# Mutating an antibody Fv against a HigB family toxin

The target was a type II toxin-antitoxin system HigB family toxin from Cyanobacteriota.

Target sequence: MHLITRPRLLEDAEGFPKDIQKEVRAWCSVVKKAEWQCLDDIRSTYSRSVDKVGNFLVFNIKTCRLIVGFNYESQTLYYKYFLTHDEYDQEEWKNDPYFKKVEKE

Starting Fv, numbered sequentially along each chain: VH: EVQLVQSGAEVKKPGESLKISCKGSGYTDERDFIAWVRQMPGKGLEWMGMIYLDVSETRYSPSFQGQVTISADKSITTAYLQWSSLKASDTAMYYCARTGFLPFSGLQYWGQGTLVTVSS VL: DIVMTQTPLSSPVTLGQPASISCRSSQSLYEGFGPTRFSWLQQRPGQPPRLLIYKVSTRASGVPDRFSGSGAGTDFTLKISRVEAEDVGVYYCMQHNHRPYTFGGGTKVEIK

Backbone model:
């Protein structure tokens, strides 16, 4: 799948410890090779470290949360947020218009 | 509540060293950074660089790389801006600033500024 | 470096009338589908800068609804629907999409 954009995600991860940055790079490599068609496909690799919350996929990256939009038809993930545990728990990311956006039909 | 308190105004001569501080209070998280912004008299704002507090990693604007040193002491939530040899052209107001809760919220919190005057 | 160009440089406005400030970036600030990292700052006389608007159009806490932001890509606008005496100051656009982060040259809003 394509990630829009990998450079932005890597830059947003710069302030985090090196082990978290390494996990982000590993996640990017998995995504590049993946051809996921549904959440169950993703869970075959990430098990309970991924969930769908609203219109987003939320991945656990160590103590952090990687939040992406997705389109299986175009095989694209859209990087939205990379958050600490505390930032994620404040739920400000749920104010993103795409979180509650109703899919066309 | 997030607050940024800067050290007091400084009057210096060319060639002297200086270290000014910006102490944060309120909350911190792993990716918090402190940015330094220069405002020359009667001029606009210039981003000098920043430091990620948790990992003590700096990023400089190319215009300021090698001209200043940005550092931090995480244990007291304080960032520093330092000159080894001041020039008259370093006369300016220096602000520290910090992001809001999310990385895309810009520079939400600002210190009161530190006026640095460099004259012979 | 991304150059941020503001117009006008000075905006004298009659009290209670609208003001409009434009900012153009030398490169697109498009982030795919992530938030656009574009902000407006206000600097009142003798005060530090204050965040007004982030993500192009989201008002910061405590900012009156007479301030609105719009734009996309390279072109952004700050509007003040009814200028009040407290709105006097210099307004800066800022991008923090690519380092170094850069500001516009400023627009002075004043009452005529």
């Amino acid at each position: 799948m394509h990630l829009i954009t990998r450079p932005r995600l890597l830059e947003d991860a710069e302030g985090f410890p090196k082990d978290i940055q390494k996990e982000v790079r590993a996640w990017c490599s998995v995504v590049k090779k993946a051809e996921w068609q549904c959440l169950d496909d993703i869970r075959s690799t990430y098990s309970r470290s991924v969930d769908k919350v609203g219109n987003f996929l939320v991945f656990n990256i160590k103590t952090c949360r990687l939040i992406v939009g997705f389109n299986y038809e175009s095989q694209t993930l859209y990087y939205k947020y990379f958050l600490t545990h505390d930032e994620y728990d404040q739920e400000e990311w749920k104010n993103d218009p795409y979180f509650k956006k109703v899919e066309k039909e | 509540e997030v607050q940024l308190v800067q050290s007091g105004a400084e009057v210096k001569k060319p060639g002297e060293s200086l270290k000014i501080s910006c102490k944060g209070s309120g909350y911190t998280d792993e990716r918090d950074f402190i940015a330094w912004v220069r405002q020359m008299p009667g001029k606009g704002l210039e981003w000098m660089g920043m430091i990620y507090l948790d990992v003590s990693e700096t990023r400089y604007s190319p215009s300021f790389q090698g001209q200043v040193t940005i550092s931090a002491d995480k244990s007291i939530t304080t960032a520093y801006l330092q000159w080894s040899s001041l020039k008259a052209s370093d006369t300016a107001m220096y602000y520290c600033a910090r992001t809001g809760f999310l990385p895309f919220s810009g520079l939400q919190y600002w210190g009161q500024g530190t006026l640095v005057t460099v004259s012979s | 470096d991304i150059v941020m160009t503001q117009t006008p440089l000075s905006s004298p406005v009659t009290l209670g009338q609208p003001a409009s400030i434009s900012c153009r970036s030398s490169q697109s600030l498009y982030e795919g589908f992530g938030p656009t990292r574009f902000s407006w700052l206000q600097q009142r006389p003798g005060q530090p800068p204050r965040l007004l608007i982030y993500k192009v159009s989201t008002r910061a806490s405590g900012v009156p609804d007479r301030f609105s932001g719009s734009g996309a890509g390279t072109d952004f606008t700050l509007k003040i629907s009814r200028v009040e005496a407290e709105d006097v100051g210099v307004y800066y656009c800022m991008q923090h999409n690519h380092r170094p982060y850069t500001f516009g040259g400023g627009t002075k809003v004043e009452i005529k």

All structures and binding changes described here were computed predictions, not laboratory measurements.

Design 1. Light-chain G34L replaced a glycine that grazed the target's Tyr79 and Lys80. Where it was made, predicted affinity climbed, and this became the working design. Leucine packed against both residues and the target's Arg8, probably filling space that glycine had left empty.

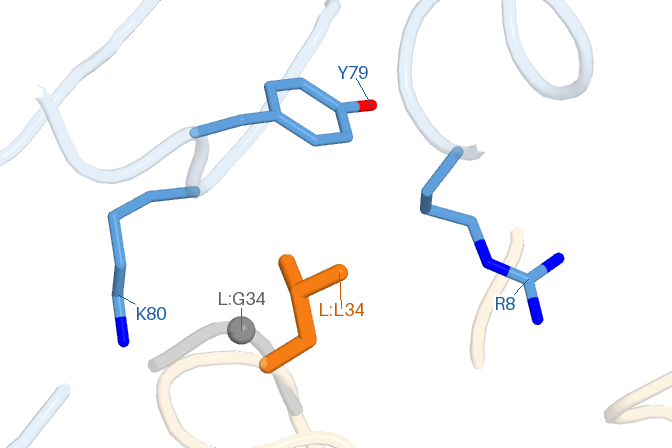
Light-chain G34L, with the old residue gray, the new one orange and target Arg8, Tyr79 and Lys80 blue. Throughout, dashed lines are the polar contacts of just the one model drawn; some don't hold up in repeat predictions, and the text doesn't count them.

Design 2. Heavy-chain E30Q and L102D changed residues resting on target Phe16 and Glu92, respectively. Alongside them, light-chain F33N altered a contact with target Tyr78 and Lys80, and R37N one with target Arg8 and Asp12. Following these mutations, the modelled complex was far less stable, and they were dropped. No reliable binding arrangement emerged to show which mattered.

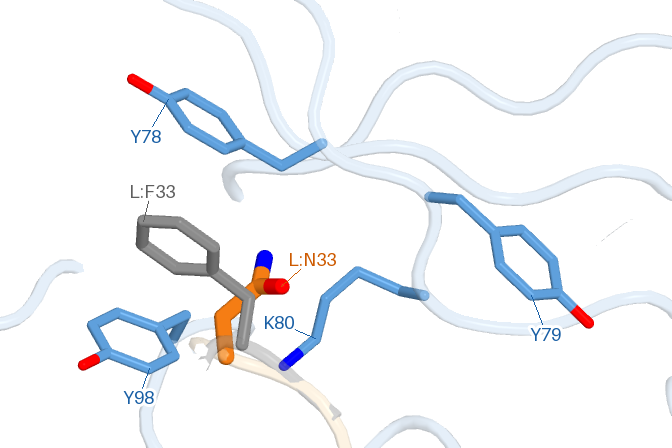
Light-chain F33N, superimposed on the earlier design's pose, with target Tyr78, Tyr79, Lys80 and Tyr98.

Design 3. Light-chain H98Y changed a histidine that brushed target Arg8. Here the mutation lowered predicted binding, so histidine stayed. Tyrosine added no contact, and neighbouring light-chain Asn97 lost a hydrogen bond to Arg8, suggesting that the larger ring disturbed the loop.

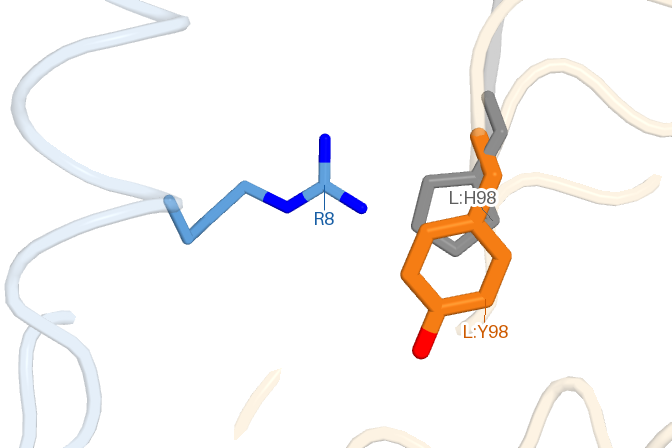
Light-chain H98Y with target Arg8.

Design 4. Heavy-chain P103L replaced a CDR-H3 proline that had no consistent target contact. With this mutation, computed affinity rose, and it joined the working design. Leucine packed against target Asp12, perhaps helped by its longer reach or a freer backbone.

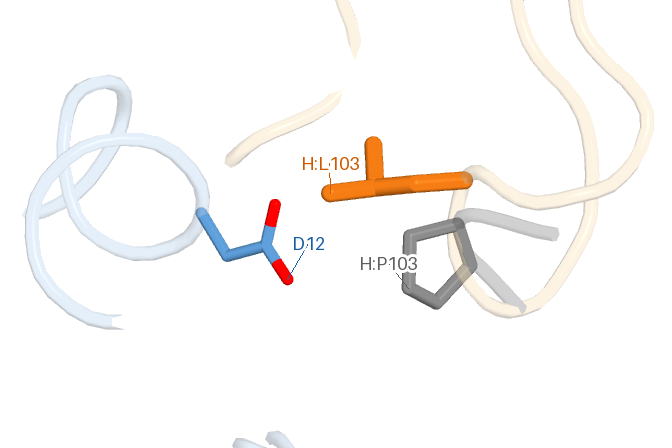
Heavy-chain P103L with target Asp12.

Design 5. Light-chain L34A shortened the leucine lying against target Arg8, Tyr79 and Lys80. Afterwards, the predicted complex was less stable, and leucine was retained. Alanine only skimmed Tyr79, supporting the idea that this site needed enough side chain to fill it.

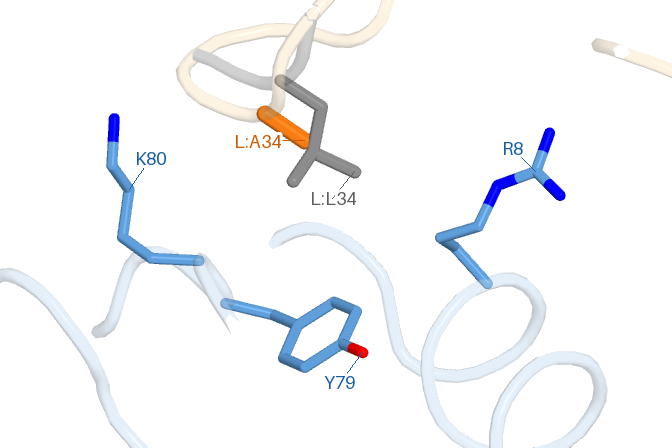
Light-chain L34A with target Arg8, Tyr79 and Lys80.

Design 6. The heavy chain received R31Y, D54R, F101E and F104L. Its Arg31 had salt-bridged target Glu87 and hydrogen-bonded to the Phe82 backbone, while the other three met target Pro17, the Glu87/Gln90/Glu92 patch and Tyr81, respectively. Together they reduced predicted binding and were discarded. Heavy-chain Tyr31 and Arg54 gained packing on target Pro17, but Arg31's polar bonds vanished, Glu101 sat near the like-charged target Glu92, and Leu104 scarcely reached target Tyr81. Any of these costs might have outweighed the gain.

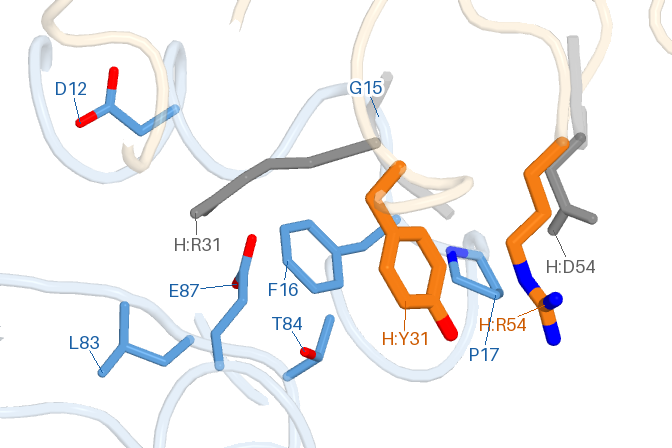
Heavy-chain R31Y and D54R with target residues including Phe16, Pro17, Thr84 and Glu87.

Design 7. Light-chain R37N, now alone, removed an arginine that salt-bridged target Asp12 and lay against target Arg8 despite their shared charge. Where it was made, predicted affinity fell sharply, so arginine stayed. The Fv could not be placed reliably on the target, suggesting that the salt bridge was an anchor. This mutation alone could have accounted for design 2.

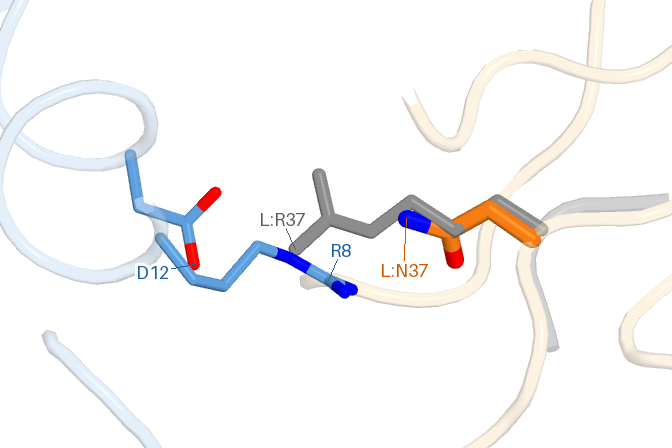
Light-chain R37N with target Arg8 and Asp12.

Design 8. Heavy-chain Y52L, L103H and F104V changed residues touching target Glu14/Gly15, Asp12 and Tyr81, respectively, while light-chain L34D replaced the leucine on target Arg8, Tyr79 and Lys80. Following these mutations, the modelled complex was much less stable, and none was kept. Heavy-chain His103 formed new hydrogen bonds, and light-chain Asp34 salt-bridged target Arg8. These apparently could not offset a lost hydrogen bond to target Glu14 and reduced packing by heavy-chain 104 and light-chain 34.

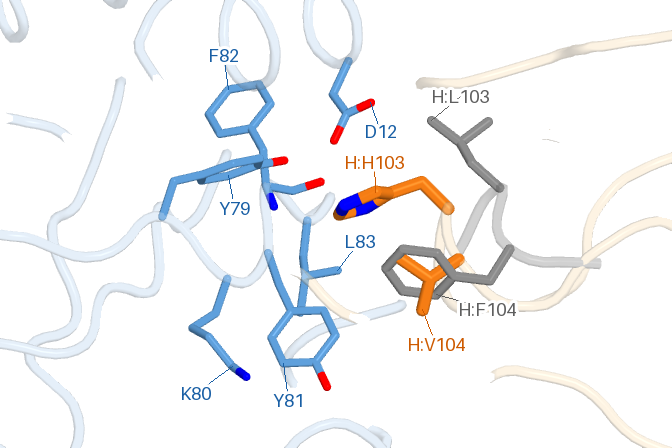
Heavy-chain L103H and F104V with target Asp12 and Tyr79 through Leu83.

Design 9. Heavy-chain E57L, L103P and F104W changed a salt bridge to target Lys18 and packing on Asp12 and Tyr81, while light-chain F33G removed a ring resting on target Tyr78. Here the set weakened predicted binding, and the working design stood. Heavy-chain Trp104 still met target Tyr81 and Leu57 reached target Glu14, but the salt bridge and the packing on Asp12 and Tyr78 disappeared, each a possible cause.

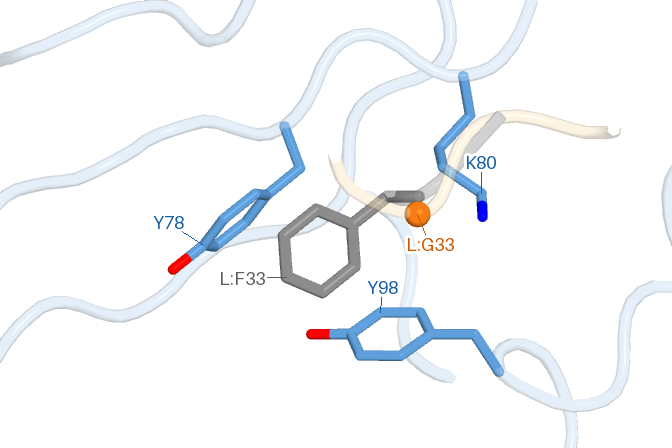
Light-chain F33G with target Tyr78, Lys80 and Tyr98.

Design 10. Heavy-chain D29S, F101R and L102V were combined with light-chain N97Q. In that order, the old residues had sat near target Glu87, covered Glu87/Gln90/Glu92, touched Tyr81 and hydrogen-bonded to Arg8. With these mutations, expected affinity climbed, and all four entered the working design. Light-chain Phe33 gained packing on target Tyr98, yet contacts thinned elsewhere, and heavy-chain Glu57 lost its salt bridge. Less repulsion near the target's acidic Glu87 was a plausible explanation, though no mutation was isolated.

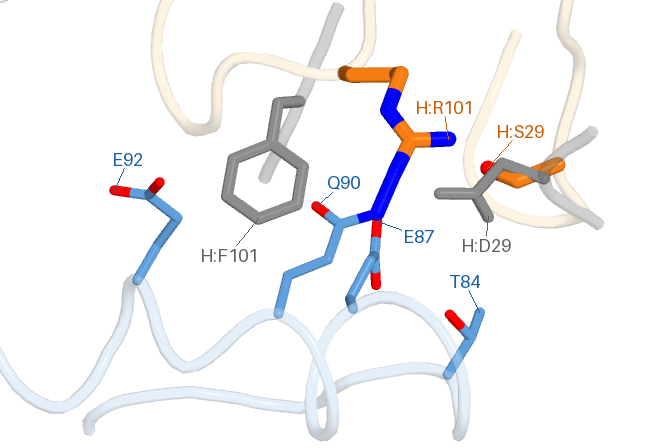
Heavy-chain F101R and D29S with target Thr84, Glu87, Gln90 and Glu92.

Design 11. Heavy-chain Q108A trimmed a CDR-H3 glutamine with no lasting target contact. Following it, the predicted complex was about equally stable, and glutamine stayed. Alanine made no steady contact either, which probably explained the indifference.

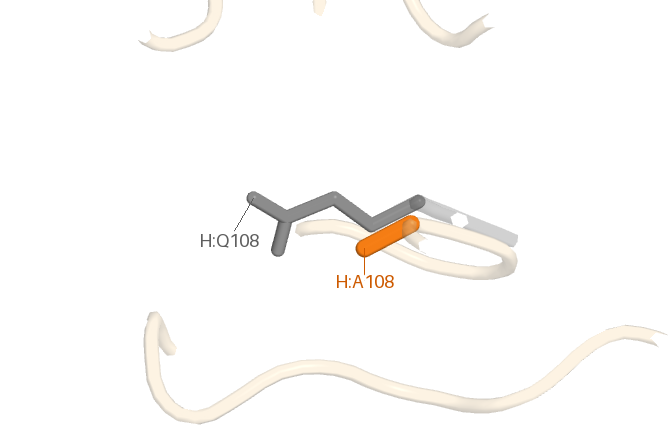
Heavy-chain Q108A, with no target residue near enough to draw.

Design 12. Heavy-chain R101F and V102L reverted residues making little or no contact, while light-chain F33P and L34F changed the pair lying along the target's Tyr78 to Lys80 strand. Here the mutations greatly lowered predicted binding and were rejected. The heavy-chain pair regained packing, but the light-chain pair picked up target Ile4 while losing packing on Tyr98, Arg8 and Lys80. A poorer CDR-L1 fit may have contributed.

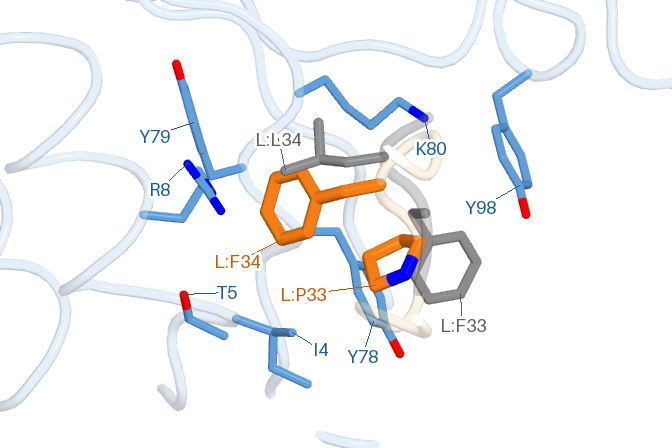
Light-chain F33P and L34F with target Ile4, Thr5, Arg8, Tyr78, Tyr79, Lys80 and Tyr98.

Design 13. Heavy-chain R101Q neutralised an arginine that grazed target Gln90. Where it was made, computed affinity was roughly preserved, and the working design kept arginine. Glutamine found no regular partner, so a positive charge here seemed unnecessary.

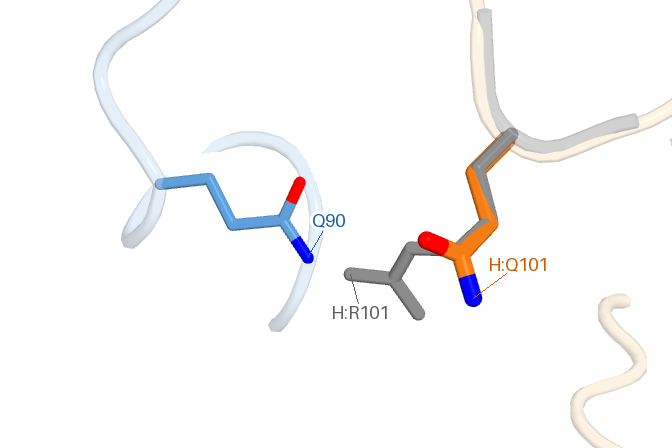
Heavy-chain R101Q with target Gln90.

Design 14. Light-chain Q97N reverted a residue whose backbone hydrogen-bonded to target Arg8. After the reversion, the modelled complex was about as stable, and glutamine remained. Asparagine made the same backbone bond. Together with design 13, this suggested that design 10's gain came from heavy-chain D29S, L102V or the removal of Phe101, singly or together.

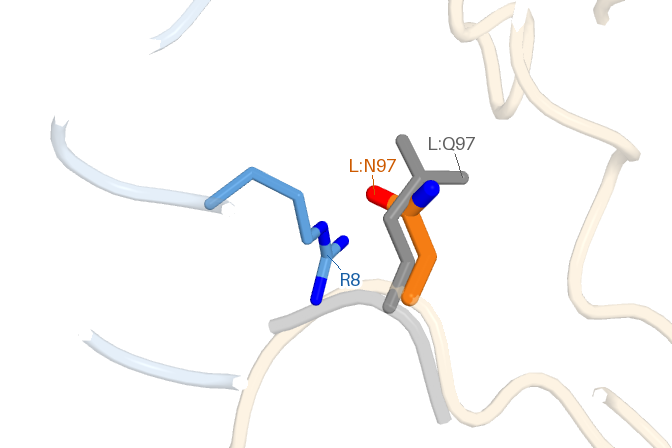
Light-chain Q97N with target Arg8.

Design 15. Heavy-chain V55T, E57L and R101F changed residues that rested on target Gly15 and brushed Lys18 and Gln90, respectively, while light-chain L34F enlarged the leucine on target Arg8, Tyr79 and Lys80. Here the combination cut predicted binding steeply and was set aside. The contacts did not explain so large a drop: heavy-chain Thr55 loosened, but Leu57 and Phe101 gained packing, and light-chain Phe34 kept leucine's partners.

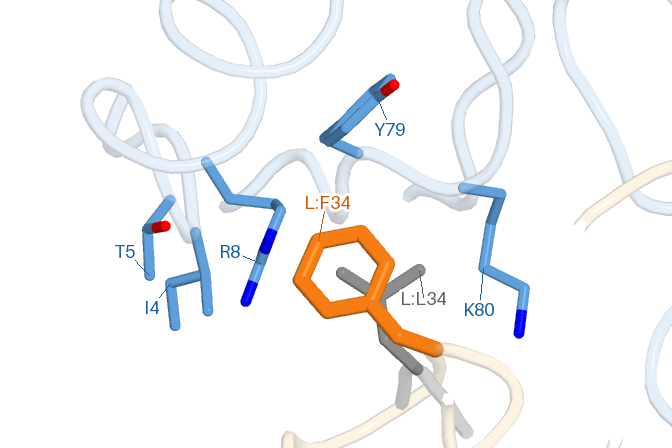
Light-chain L34F with target Ile4, Thr5, Arg8, Tyr79 and Lys80.

Design 16. Heavy-chain Y52E replaced a CDR-H2 tyrosine that covered target Glu14 and Gly15 and hydrogen-bonded to Glu14. With this mutation, predicted affinity plunged, so tyrosine stayed. Glutamate hardly reached Gly15, and packing by heavy-chain Glu30 and Val55 and light-chain Arg99 was also lost. Trading the ring for a negative charge beside an acidic helix probably unsettled the whole patch.

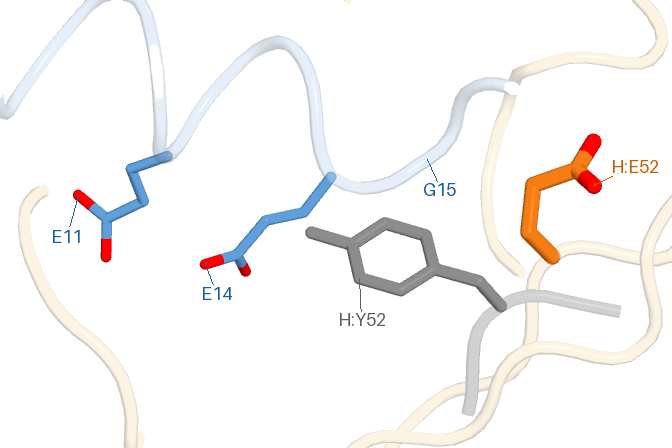
Heavy-chain Y52E with target Glu11, Glu14 and Gly15.

The best overall was design 10, predicted to bind far better than the starting Fv, with a confidently modelled interface. It carried heavy-chain D29S, F101R, L102V and P103L, and light-chain G34L and N97Q.

Final sequence: VH: EVQLVQSGAEVKKPGESLKISCKGSGYTSERDFIAWVRQMPGKGLEWMGMIYLDVSETRYSPSFQGQVTISADKSITTAYLQWSSLKASDTAMYYCARTGRVLFSGLQYWGQGTLVTVSS VL: DIVMTQTPLSSPVTLGQPASISCRSSQSLYEGFLPTRFSWLQQRPGQPPRLLIYKVSTRASGVPDRFSGSGAGTDFTLKISRVEAEDVGVYYCMQHQHRPYTFGGGTKVEIK

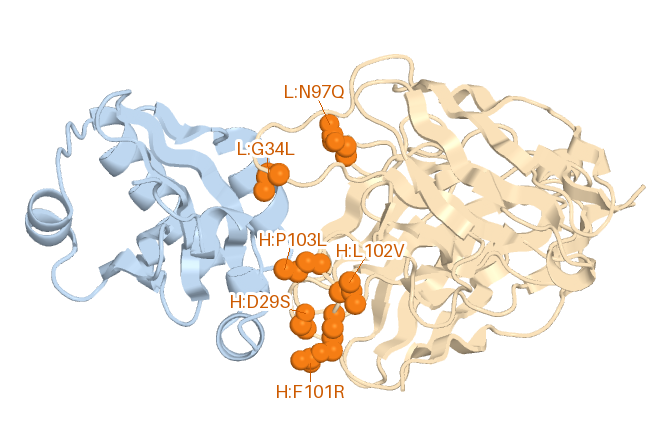
The final complex, with the target pale blue, the Fv pale orange and the mutated side chains as orange spheres.

The predictions favored pairing charges with the target's Arg8 to Glu14 helix and laying hydrophobic side chains along its Tyr78 to Leu83 strand. Single mutations gave the clearest support for arginine at light-chain 37, tyrosine at heavy-chain 52, and leucine at light-chain 34 and heavy-chain 103. The final model also featured aromatic packing by light-chain Phe33 and heavy-chain Phe104, and salt bridges from heavy-chain Arg31 and Arg59 and light-chain Glu31 and Arg99, though none was tested alone. Heavy-chain 101 and 108 and light-chain 97 tolerated the single changes tried. The predictions disfavored asparagine at light-chain 37, glutamate at heavy-chain 52, tiny residues at light-chain 34 and tyrosine at light-chain 98. Less certainly, because these were changed only in combinations, they argued against aspartate or phenylalanine at light-chain 34 and acidic side chains facing the target's Glu87 and Glu92.